# Designing a minibinder against a Microbacterium DUF3892 domain-containing protein

Target sequence: MTLQVMAVRKDHDGNITHLRGAGWEATIERVIGDIDAGRYRYIVLVGGQAADVFVAPATTYWKQHLRTTADTTTRNTLDALPLFSSKDV

Starting minibinder: SQNLTPEEQEYRVRRAQVLAQNLREIIEAIKKVKKLPKSEKRRRHLRELKRVFLEELRKMERNLKLLKPEERRKWAKEMRRLYREFLREVRN

Structure prediction before any mutation:
């Protein structure tokens, strides 16, 4: 099953904490687990074309995070998505 | 299993490509950390990168099982090449 990511939520440092699409919302940890386990494919639309979302491993300089096949060395496609607010209080 | 749809097969090839690139990036990170002066911090970084590489390698192994035989052989060869490069870097 394939889910489209349409928006993200970020913490104070600009790190993605949650992802949202049509009828779903999930933590980044859940999305990472889904990808690693093969439960779901996640995509983002870039210029009307699907780019796959993949897990980038933690290194000395980076925490584990998400990247896409449309990313460049200077641009993370997920970072460019619309932001959404947290759930109601 | 070999019951993947054509779309799923294409996804698994793209995943193999990304995993191979991730493995290369981890090797490059190891090379950069090795250039630092010897210290406990350097040793901890190298140990963590080794762990991360092996975890990523296991993801590749699982993904290979889902590939068609031709693609599986191709990516198994690349995985072995990357593992040998990793071993060379971590031996000193």
């Amino acid at each position: 099953m394939t889910l489209q990511v349409m928006a993200v939520r970020k913490d104070h440092d600009g790190n993605i904490t949650h992802l949202r699409g049509a009828g779903w919302e999930a933590t980044i940890e859940r999305v990472i687990g889904d990808i690693d386990a093969g439960r779901y494919r996640y995509i983002v639309l870039v210029g009307g074309q699907a780019a796959d979302v993949f897990v980038a491993p933690a290194t000395t300089y980076w925490k584990q995070h998400l990247r896409t096949t449309a990313d460049t060395t200077t641009r993370n496609t997920l970072d460019a998505l619309p932001l959404f607010s947290s759930k109601d209080v | 299993s070999q019951n993947l749809t054509p779309e799923e097969q294409e996804y698994r090839v793209r995943r193999a490509q990304v995993l191979a690139q991730n493995l290369r990036e981890i090797i490059e990170a190891i090379k950069k950390v090795k250039k630092l002066p010897k210290s406990e911090k350097r040793r901890r970084h190298l140990r963590e990168l080794k762990r991360v590489f092996l975890e990523e390698l296991r993801k590749m192994e699982r993904n290979l099982k889902l590939l068609k035989p031709e693609e599986r052989r191709k990516w198994a060869k690349e995985m072995r090449r990357l593992y040998r490069e990793f071993l060379r870097e971590v031996r000193n």

All structures and binding outcomes described here come from computational prediction, not from experiment.

## The first helix and the target's strands

The first variant is E7Q/R14F/H45N. In the starting binder, E7 forms a salt bridge with target R41, R14 pairs with target D52 while lying near the like-charged R41, and H45 on helix 2 rests against target T60. These mutations are predicted to diminish binding. F14 lies against target D52, F54 and T69, but Q7 and N45 make no lasting contact, and binder E25 loses its salt bridge to target R67. The new aromatic contacts apparently do not repay these losses, and the starting sequence remains the working design.

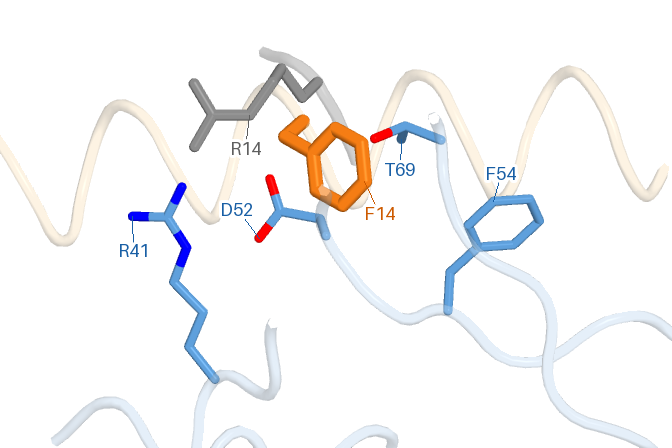
R14F beside target R41, D52, F54 and T69, with the old side chain gray, the new one orange and target residues blue. Only one of the repeated predictions is pictured each time, with dashes for its possible hydrogen bonds; the description keeps to bonds found in a majority of the models.

Y11F/R14Y removes the hydroxyl from a binder tyrosine that lies across target R41, D52 and F54, and replaces the arginine paired with D52. The pair is predicted to destabilize the complex severely. No reliable binding arrangement emerges, so new contacts cannot be assigned. The acidic D52 may need a polar or charged partner at these positions.

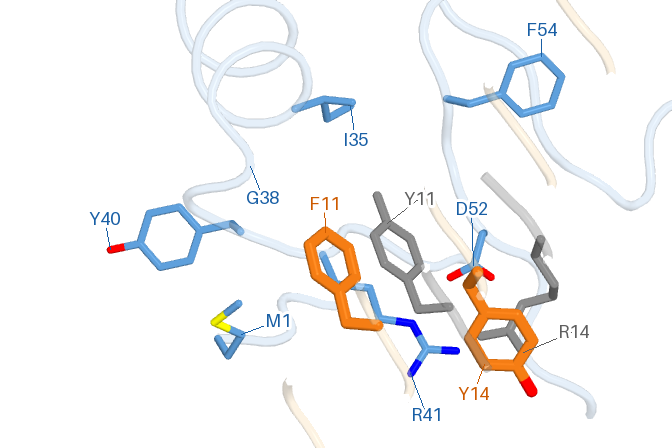
Y11F and R14Y with nearby target residues, including R41, D52 and F54.

E7D/K59Y shortens the acid that reaches target R41 and puts a ring in place of the helix 2 lysine paired with target D36. Binding is predicted to diminish sharply, and the binder's placement becomes uncertain. Aspartate may fall short of R41, and tyrosine cannot balance the charge on D36.

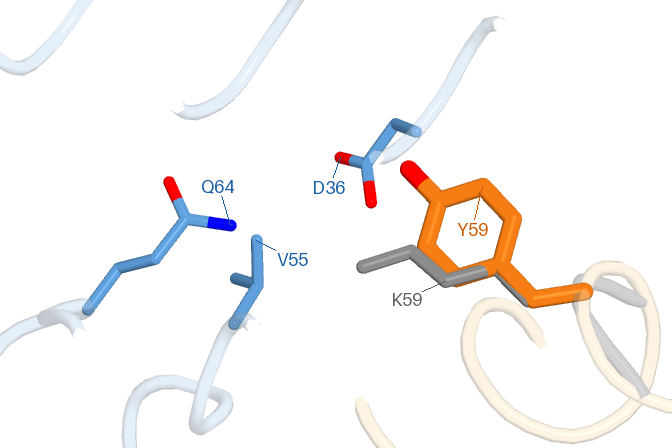
K59Y near target D36, V55 and Q64, with the variant superimposed on the earlier design's pose.

Both mutations in E7N/E25R remove helix 1 glutamates that pair with target arginines, R41 and R67 respectively. A large destabilization of the complex is predicted, with no dependable docking geometry. Reversing the charge at binder position 25 plausibly turns attraction to R67 into repulsion.

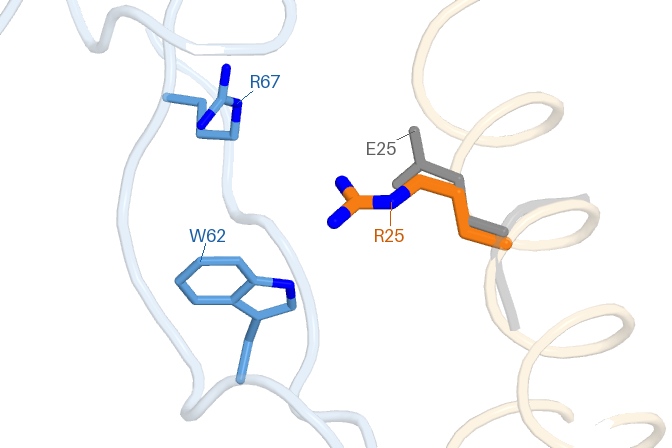
E25R near target W62 and R67.

R14H/V18L/V52A alters the binder's partner for target D52, enlarges the valine against target F54, and trims the helix 2 valine against target P57 and A58. Together they are predicted to diminish binding greatly. The binder finds no convincing position, leaving it unclear whether lost charge or altered fit matters more.

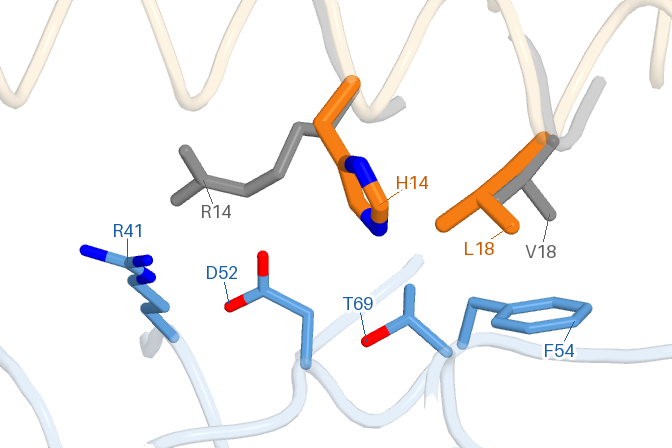
R14H and V18L beside target R41, D52, F54 and T69.

## Around target D36 and the P57–Y61 loop

In R12Y/R15Q/V52K, the outgoing R12 only grazes target G38, R15 bridges to target D36 and leans on F54, and V52 covers target P57 and A58. This combination is predicted to destabilize the complex heavily and yields no trustworthy bound structure. Glutamine gives up the charge pairing with D36, while lysine may be too long for the space beside the loop.

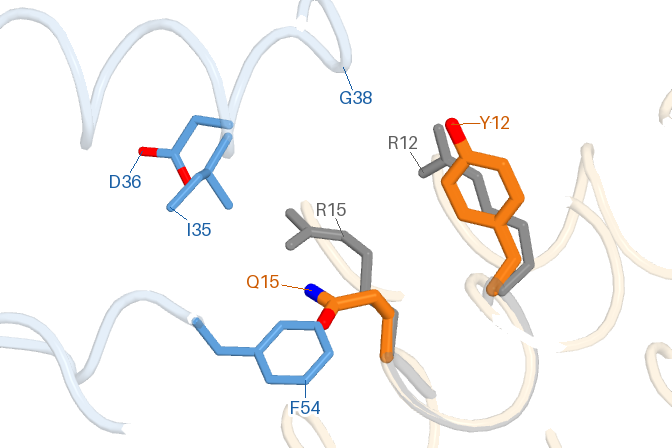
R15Q and R12Y near target I35, D36, G38 and F54, with the variant overlaid on the earlier design's pose.

R15L/V33F/E56M puts hydrophobic residues in place of the binder arginine at target D36 and F54, a valine that skims target T60, and a glutamate against target P57. The predicted result is greatly diminished binding, with the binding mode unresolved. Leucine cannot reproduce the polar interactions of R15, though the other mutations may also contribute. The working design is still the starting sequence.

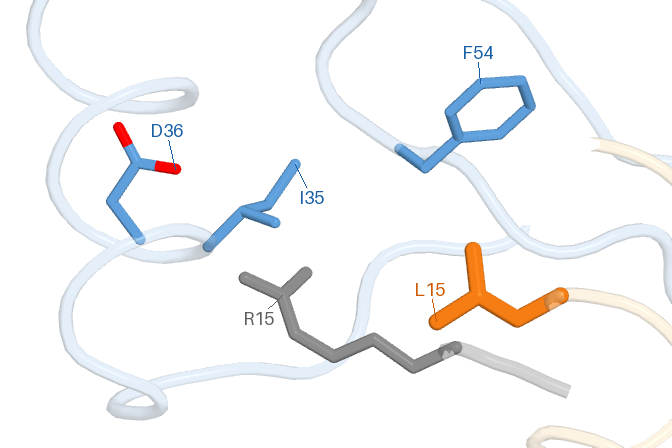
R15L beside target I35, D36 and F54.

L49D/E61A changes two helix 2 residues: L49 sits against target T59, and E61 has no persistent target contact. The variant is predicted to boost binding greatly and becomes the working design. D49 stays against T59 and adds hydrogen bonds to the backbone and side chain of target T60. On helix 1, A29 now meets target T59 and Y61, and K32 meets Y61. A short carboxylate can accept hydrogen bonds from a loop's amide and hydroxyl groups, which leucine cannot do. This anchoring is the likely source of the gain, although E61A is not tested separately.

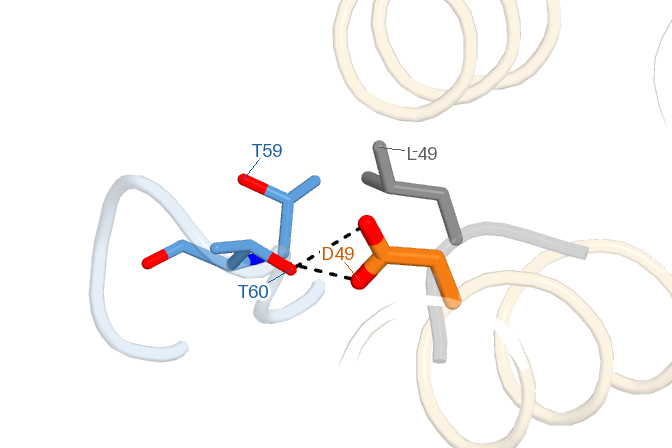
L49D beside target T59 and T60.

Y11E/E25D/I26D places aspartate or glutamate along helix 1, where Y11 spans target R41, D52 and F54, E25 pairs with target R67, and I26 brushes target P57 and T59. The complex is predicted to be strongly destabilized, and no credible docked structure results. Glutamate at position 11 removes a broad ring and brings negative charge toward target D52, while aspartate probably suits the nonpolar P57 poorly.

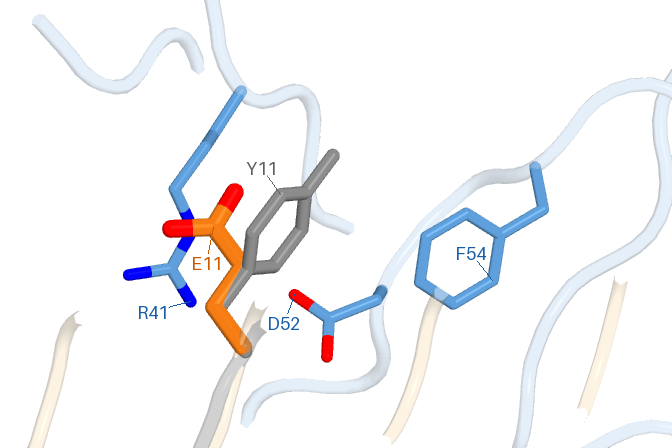
Y11E near target R41, D52 and F54, with the variant superimposed on the earlier design's pose.

E25L/A29E removes the acid paired with target R67 and introduces one in place of the alanine against target T59 and Y61. This exchange is predicted to diminish binding. E29 contacts T59 and hydrogen-bonds to the backbone and side chain of T60, but L25 finds no stable partner. Binder Y11 and R15 also slip off target F54, and K32 leaves Y61. Further bonding to the loop seems not to compensate for a looser fit along helix 1.

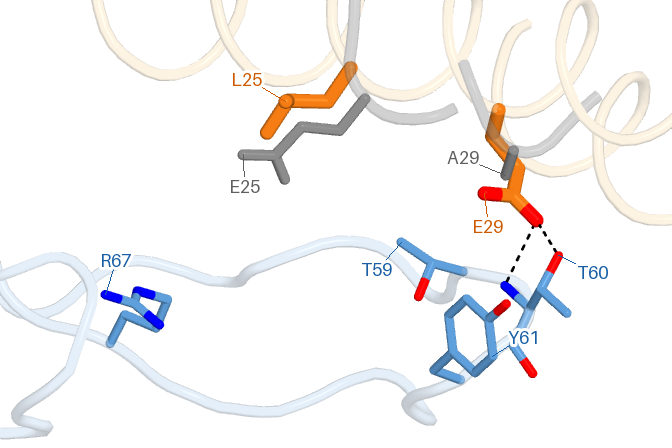
A29E and E25L with target T59, T60, Y61 and R67.

R12Q/K32F/D49L replaces the binder arginine at the margin of target G38, the lysine against target Y61, and the aspartate bonded to target T60. It is predicted to destabilize the complex substantially. Q12 makes no steady contact, F32 only skims Y61, and L49 touches T59 without bonding to T60. Binder A29 and V33 lose their contacts with the loop at T59 or Y61, suggesting that D49 helps hold it against both helices.

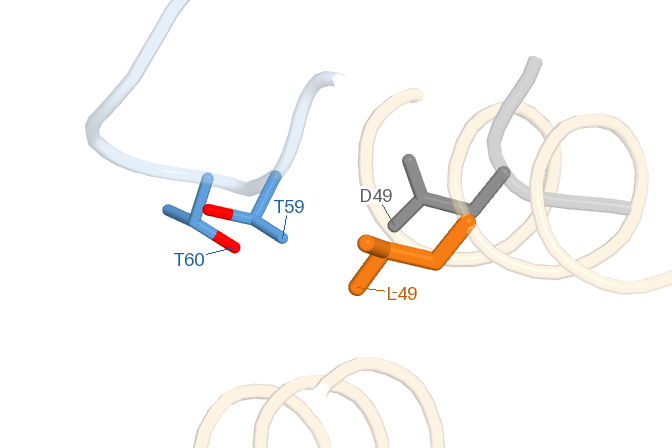
D49L beside target T59 and T60.

R12Q/H45F/K77R changes the same arginine near target G38, the histidine against target T60, and a helix 3 lysine with no regular target contact. A boost in binding is predicted, and all three mutations enter the working design. F45 keeps the contact with T60, while Q12 and R77 do not engage the target. Binder R14, V18 and N22 gain contacts with target T69, R67 and A56 respectively, although A29 leaves Y61 and K59 fits less closely against D36. Phenylalanine may cover the threonine's methyl group better than histidine, but its share of the gain is unknown.

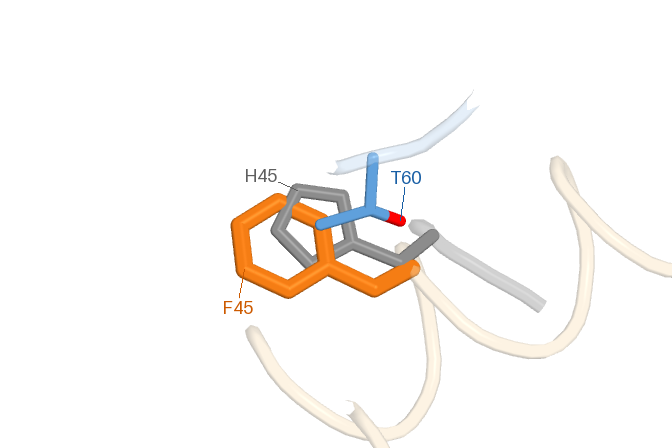
H45F beside target T60.

## Target F54 and the neighbouring backbone

V18N/V52S/N63V puts polar residues in place of two binder valines, V18 against target F54 and R67 and V52 against target P57, and changes the noncontacting N63. These mutations are predicted to stabilize the complex and are carried into the working design. N18 still touches F54 and now hydrogen-bonds to the backbone of target V55, S52 bonds to the backbone of target A58, and V63 makes no lasting contact. Binder R15 gains bonds to the backbone of target I35 and D36, while R14 moves from target T69 to F54. Small polar side chains appear to suit this exposed backbone, though no single mutation can be credited.

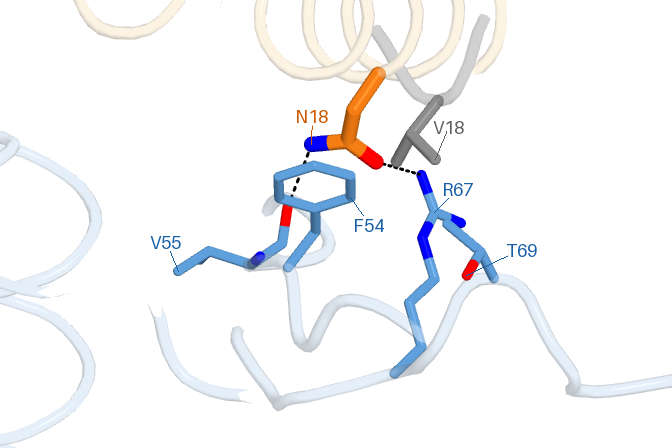
V18N with target F54, V55, R67 and T69.

E7Y/S52K replaces the glutamate paired with target R41 and the serine bonded to target A58. Relative to the working design, binding is predicted to diminish. Y7 lies against R41 and hydrogen-bonds to it, whereas K52 touches A58 without bonding to its backbone, and binder E56 loses contact with target P57. A long side chain at position 52 may hold helix 2 away from the loop.

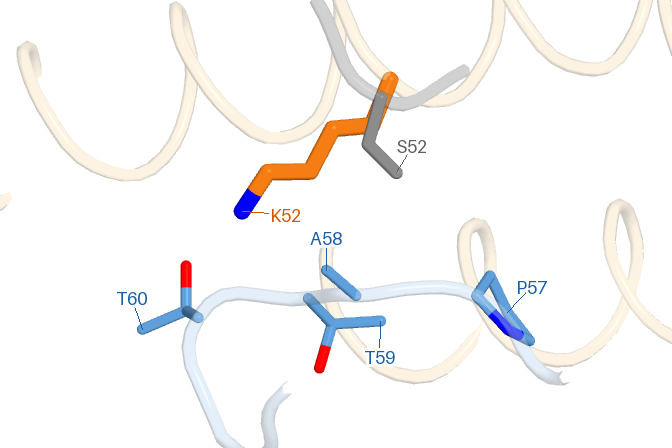
S52K beside target P57, A58, T59 and T60.

E7A/N18A truncates the binder's partner for target R41 and the asparagine that contacts target F54 and V55. Predicted binding is essentially unchanged, and the working design is kept. A7 no longer reaches the target, A18 touches F54 without bonding to V55, and binder R14 loses its F54 contact. Neither the E7 salt bridge nor the N18 hydrogen bond therefore seems essential here, which cautions against attributing earlier outcomes to them.

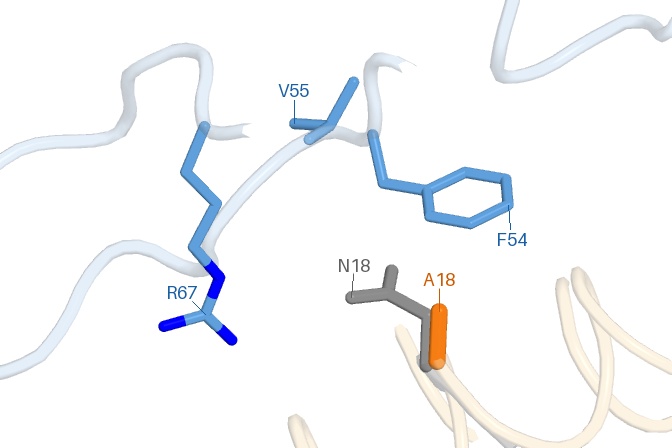
N18A with target F54, V55 and R67.

## The contacts at target I35, D36 and T60

R15N/E25D/F45I shortens the arginine that bonds to the backbone of target I35 and D36 and touches F54, shortens the acid paired with target R67, and removes the ring against target T60. The variant is predicted to destabilize the complex. D25 preserves the salt bridge and I45 still meets T60, but N15 retains only the F54 contact, and binder V33 leaves target Y61. Asparagine is probably too short to reach the backbone groups that arginine engages.

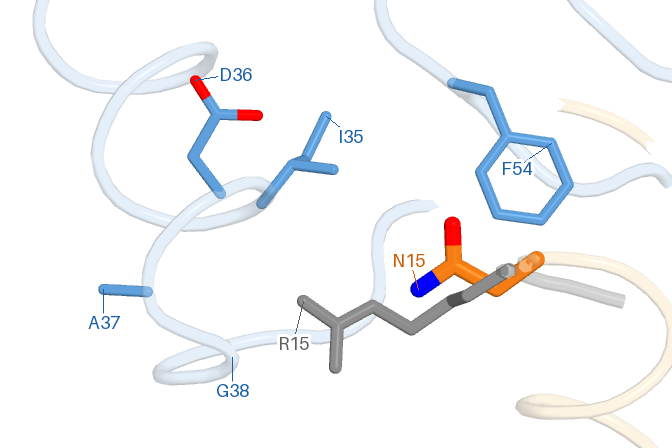
R15N near target I35, D36, A37, G38 and F54.

E10Q/N18V/D49L changes a binder glutamate without a regular partner and restores the starting residues in place of N18, bonded to target V55, and D49, bonded to target T60. Binding is predicted to diminish steeply. Q10 remains unengaged, while V18 and L49 touch target F54 and T59 respectively without hydrogen bonding. Binder R14 and R15 also leave F54, and A29 leaves T59. Since the N18 bond appears dispensable, losing D49 is the likelier cause.

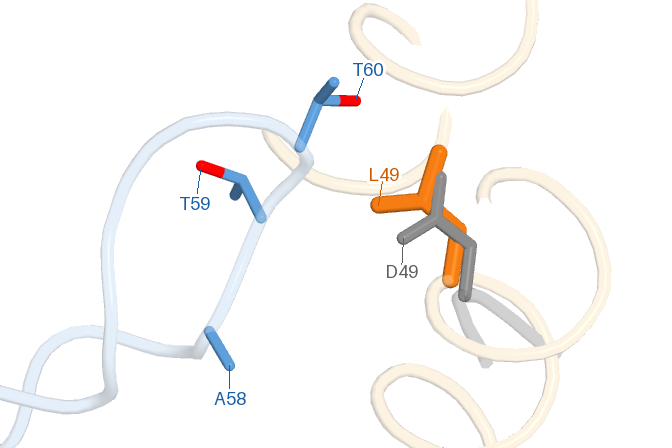
D49L beside target A58, T59 and T60.

R15L/V33I/D49H replaces the arginine bonded to target I35 and D36, the valine against target T60 and Y61, and the aspartate bonded to T60. The complex is predicted to be destabilized, so the working design stands. H49 touches T59 and T60 and keeps a bond to the T60 backbone, but not to its side chain. L15 contacts only target F54, and I33 merely brushes T60. Binder R62 gains a bond to the D36 backbone, but A29 and K32 leave Y61 and S52 loses its bond to A58. Histidine seems to be only a partial substitute for aspartate.

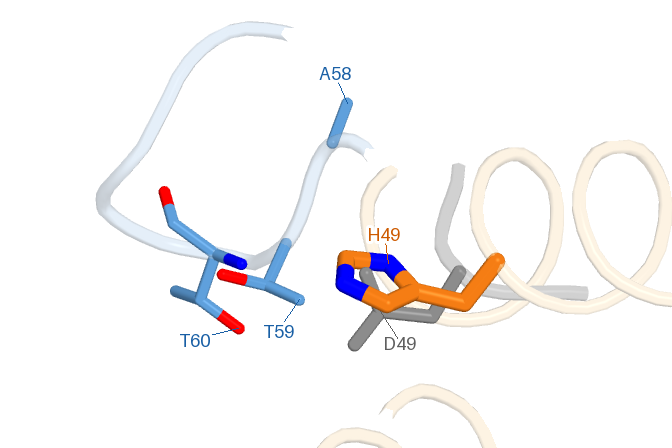
D49H beside target A58, T59 and T60.

## What the target wants from a binder

The best design carries R12Q/V18N/H45F/D49 in place of L49, together with V52S/E61A/N63V/K77R. It is predicted to boost binding greatly over the starting sequence, and its interface is modelled with confidence.

Final minibinder: SQNLTPEEQEYQVRRAQNLAQNLREIIEAIKKVKKLPKSEKRRRFLREDKRSFLEELRKMARVLKLLKPEERRKWAREMRRLYREFLREVRN

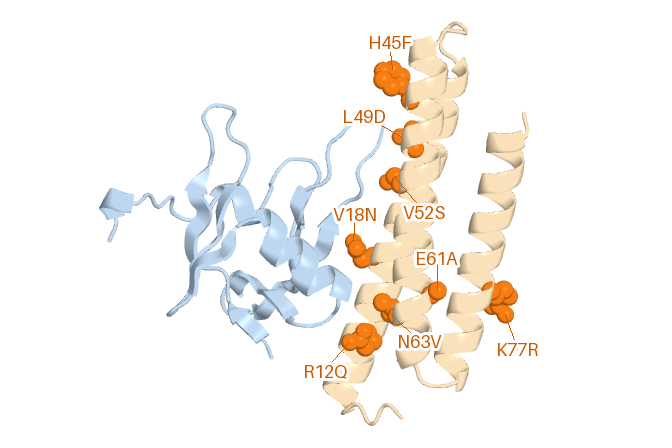
The final complex, with the target pale blue, the binder pale orange and side chains that differ from the start shown as orange spheres.

The predictions most clearly favor a short hydrogen-bond acceptor at binder position 49, where aspartate engages both the backbone and the side chain of target T60. Around it, the favored design has serine at 52 for the A58 backbone, phenylalanine at 45 against T60, and A29, K32 and V33 lining the loop from T59 to Y61. Binder I26 and E56 cover target P57.

Along the rest of the interface, the predictions favor keeping the Y11 ring over target R41, D52 and F54, and a long arginine at 15 to reach target I35 and D36. Complementary charges belong at binder R14, E25 and K59, facing target D52, R67 and D36 respectively. Binder N22, never mutated, bonds to target V55 and R67. Position 18 accepts asparagine or alanine against target F54, and the E7 salt bridge appears optional.

Variants with leucine restored at 49, lysine at 52, a replacement for arginine at 14 or 15, or a loss of the acid at 25 are all predicted to diminish binding. Because every variant combines mutations, these preferences are inferences, but together they favor side chains sized to reach the target's polar groups over added hydrophobic bulk.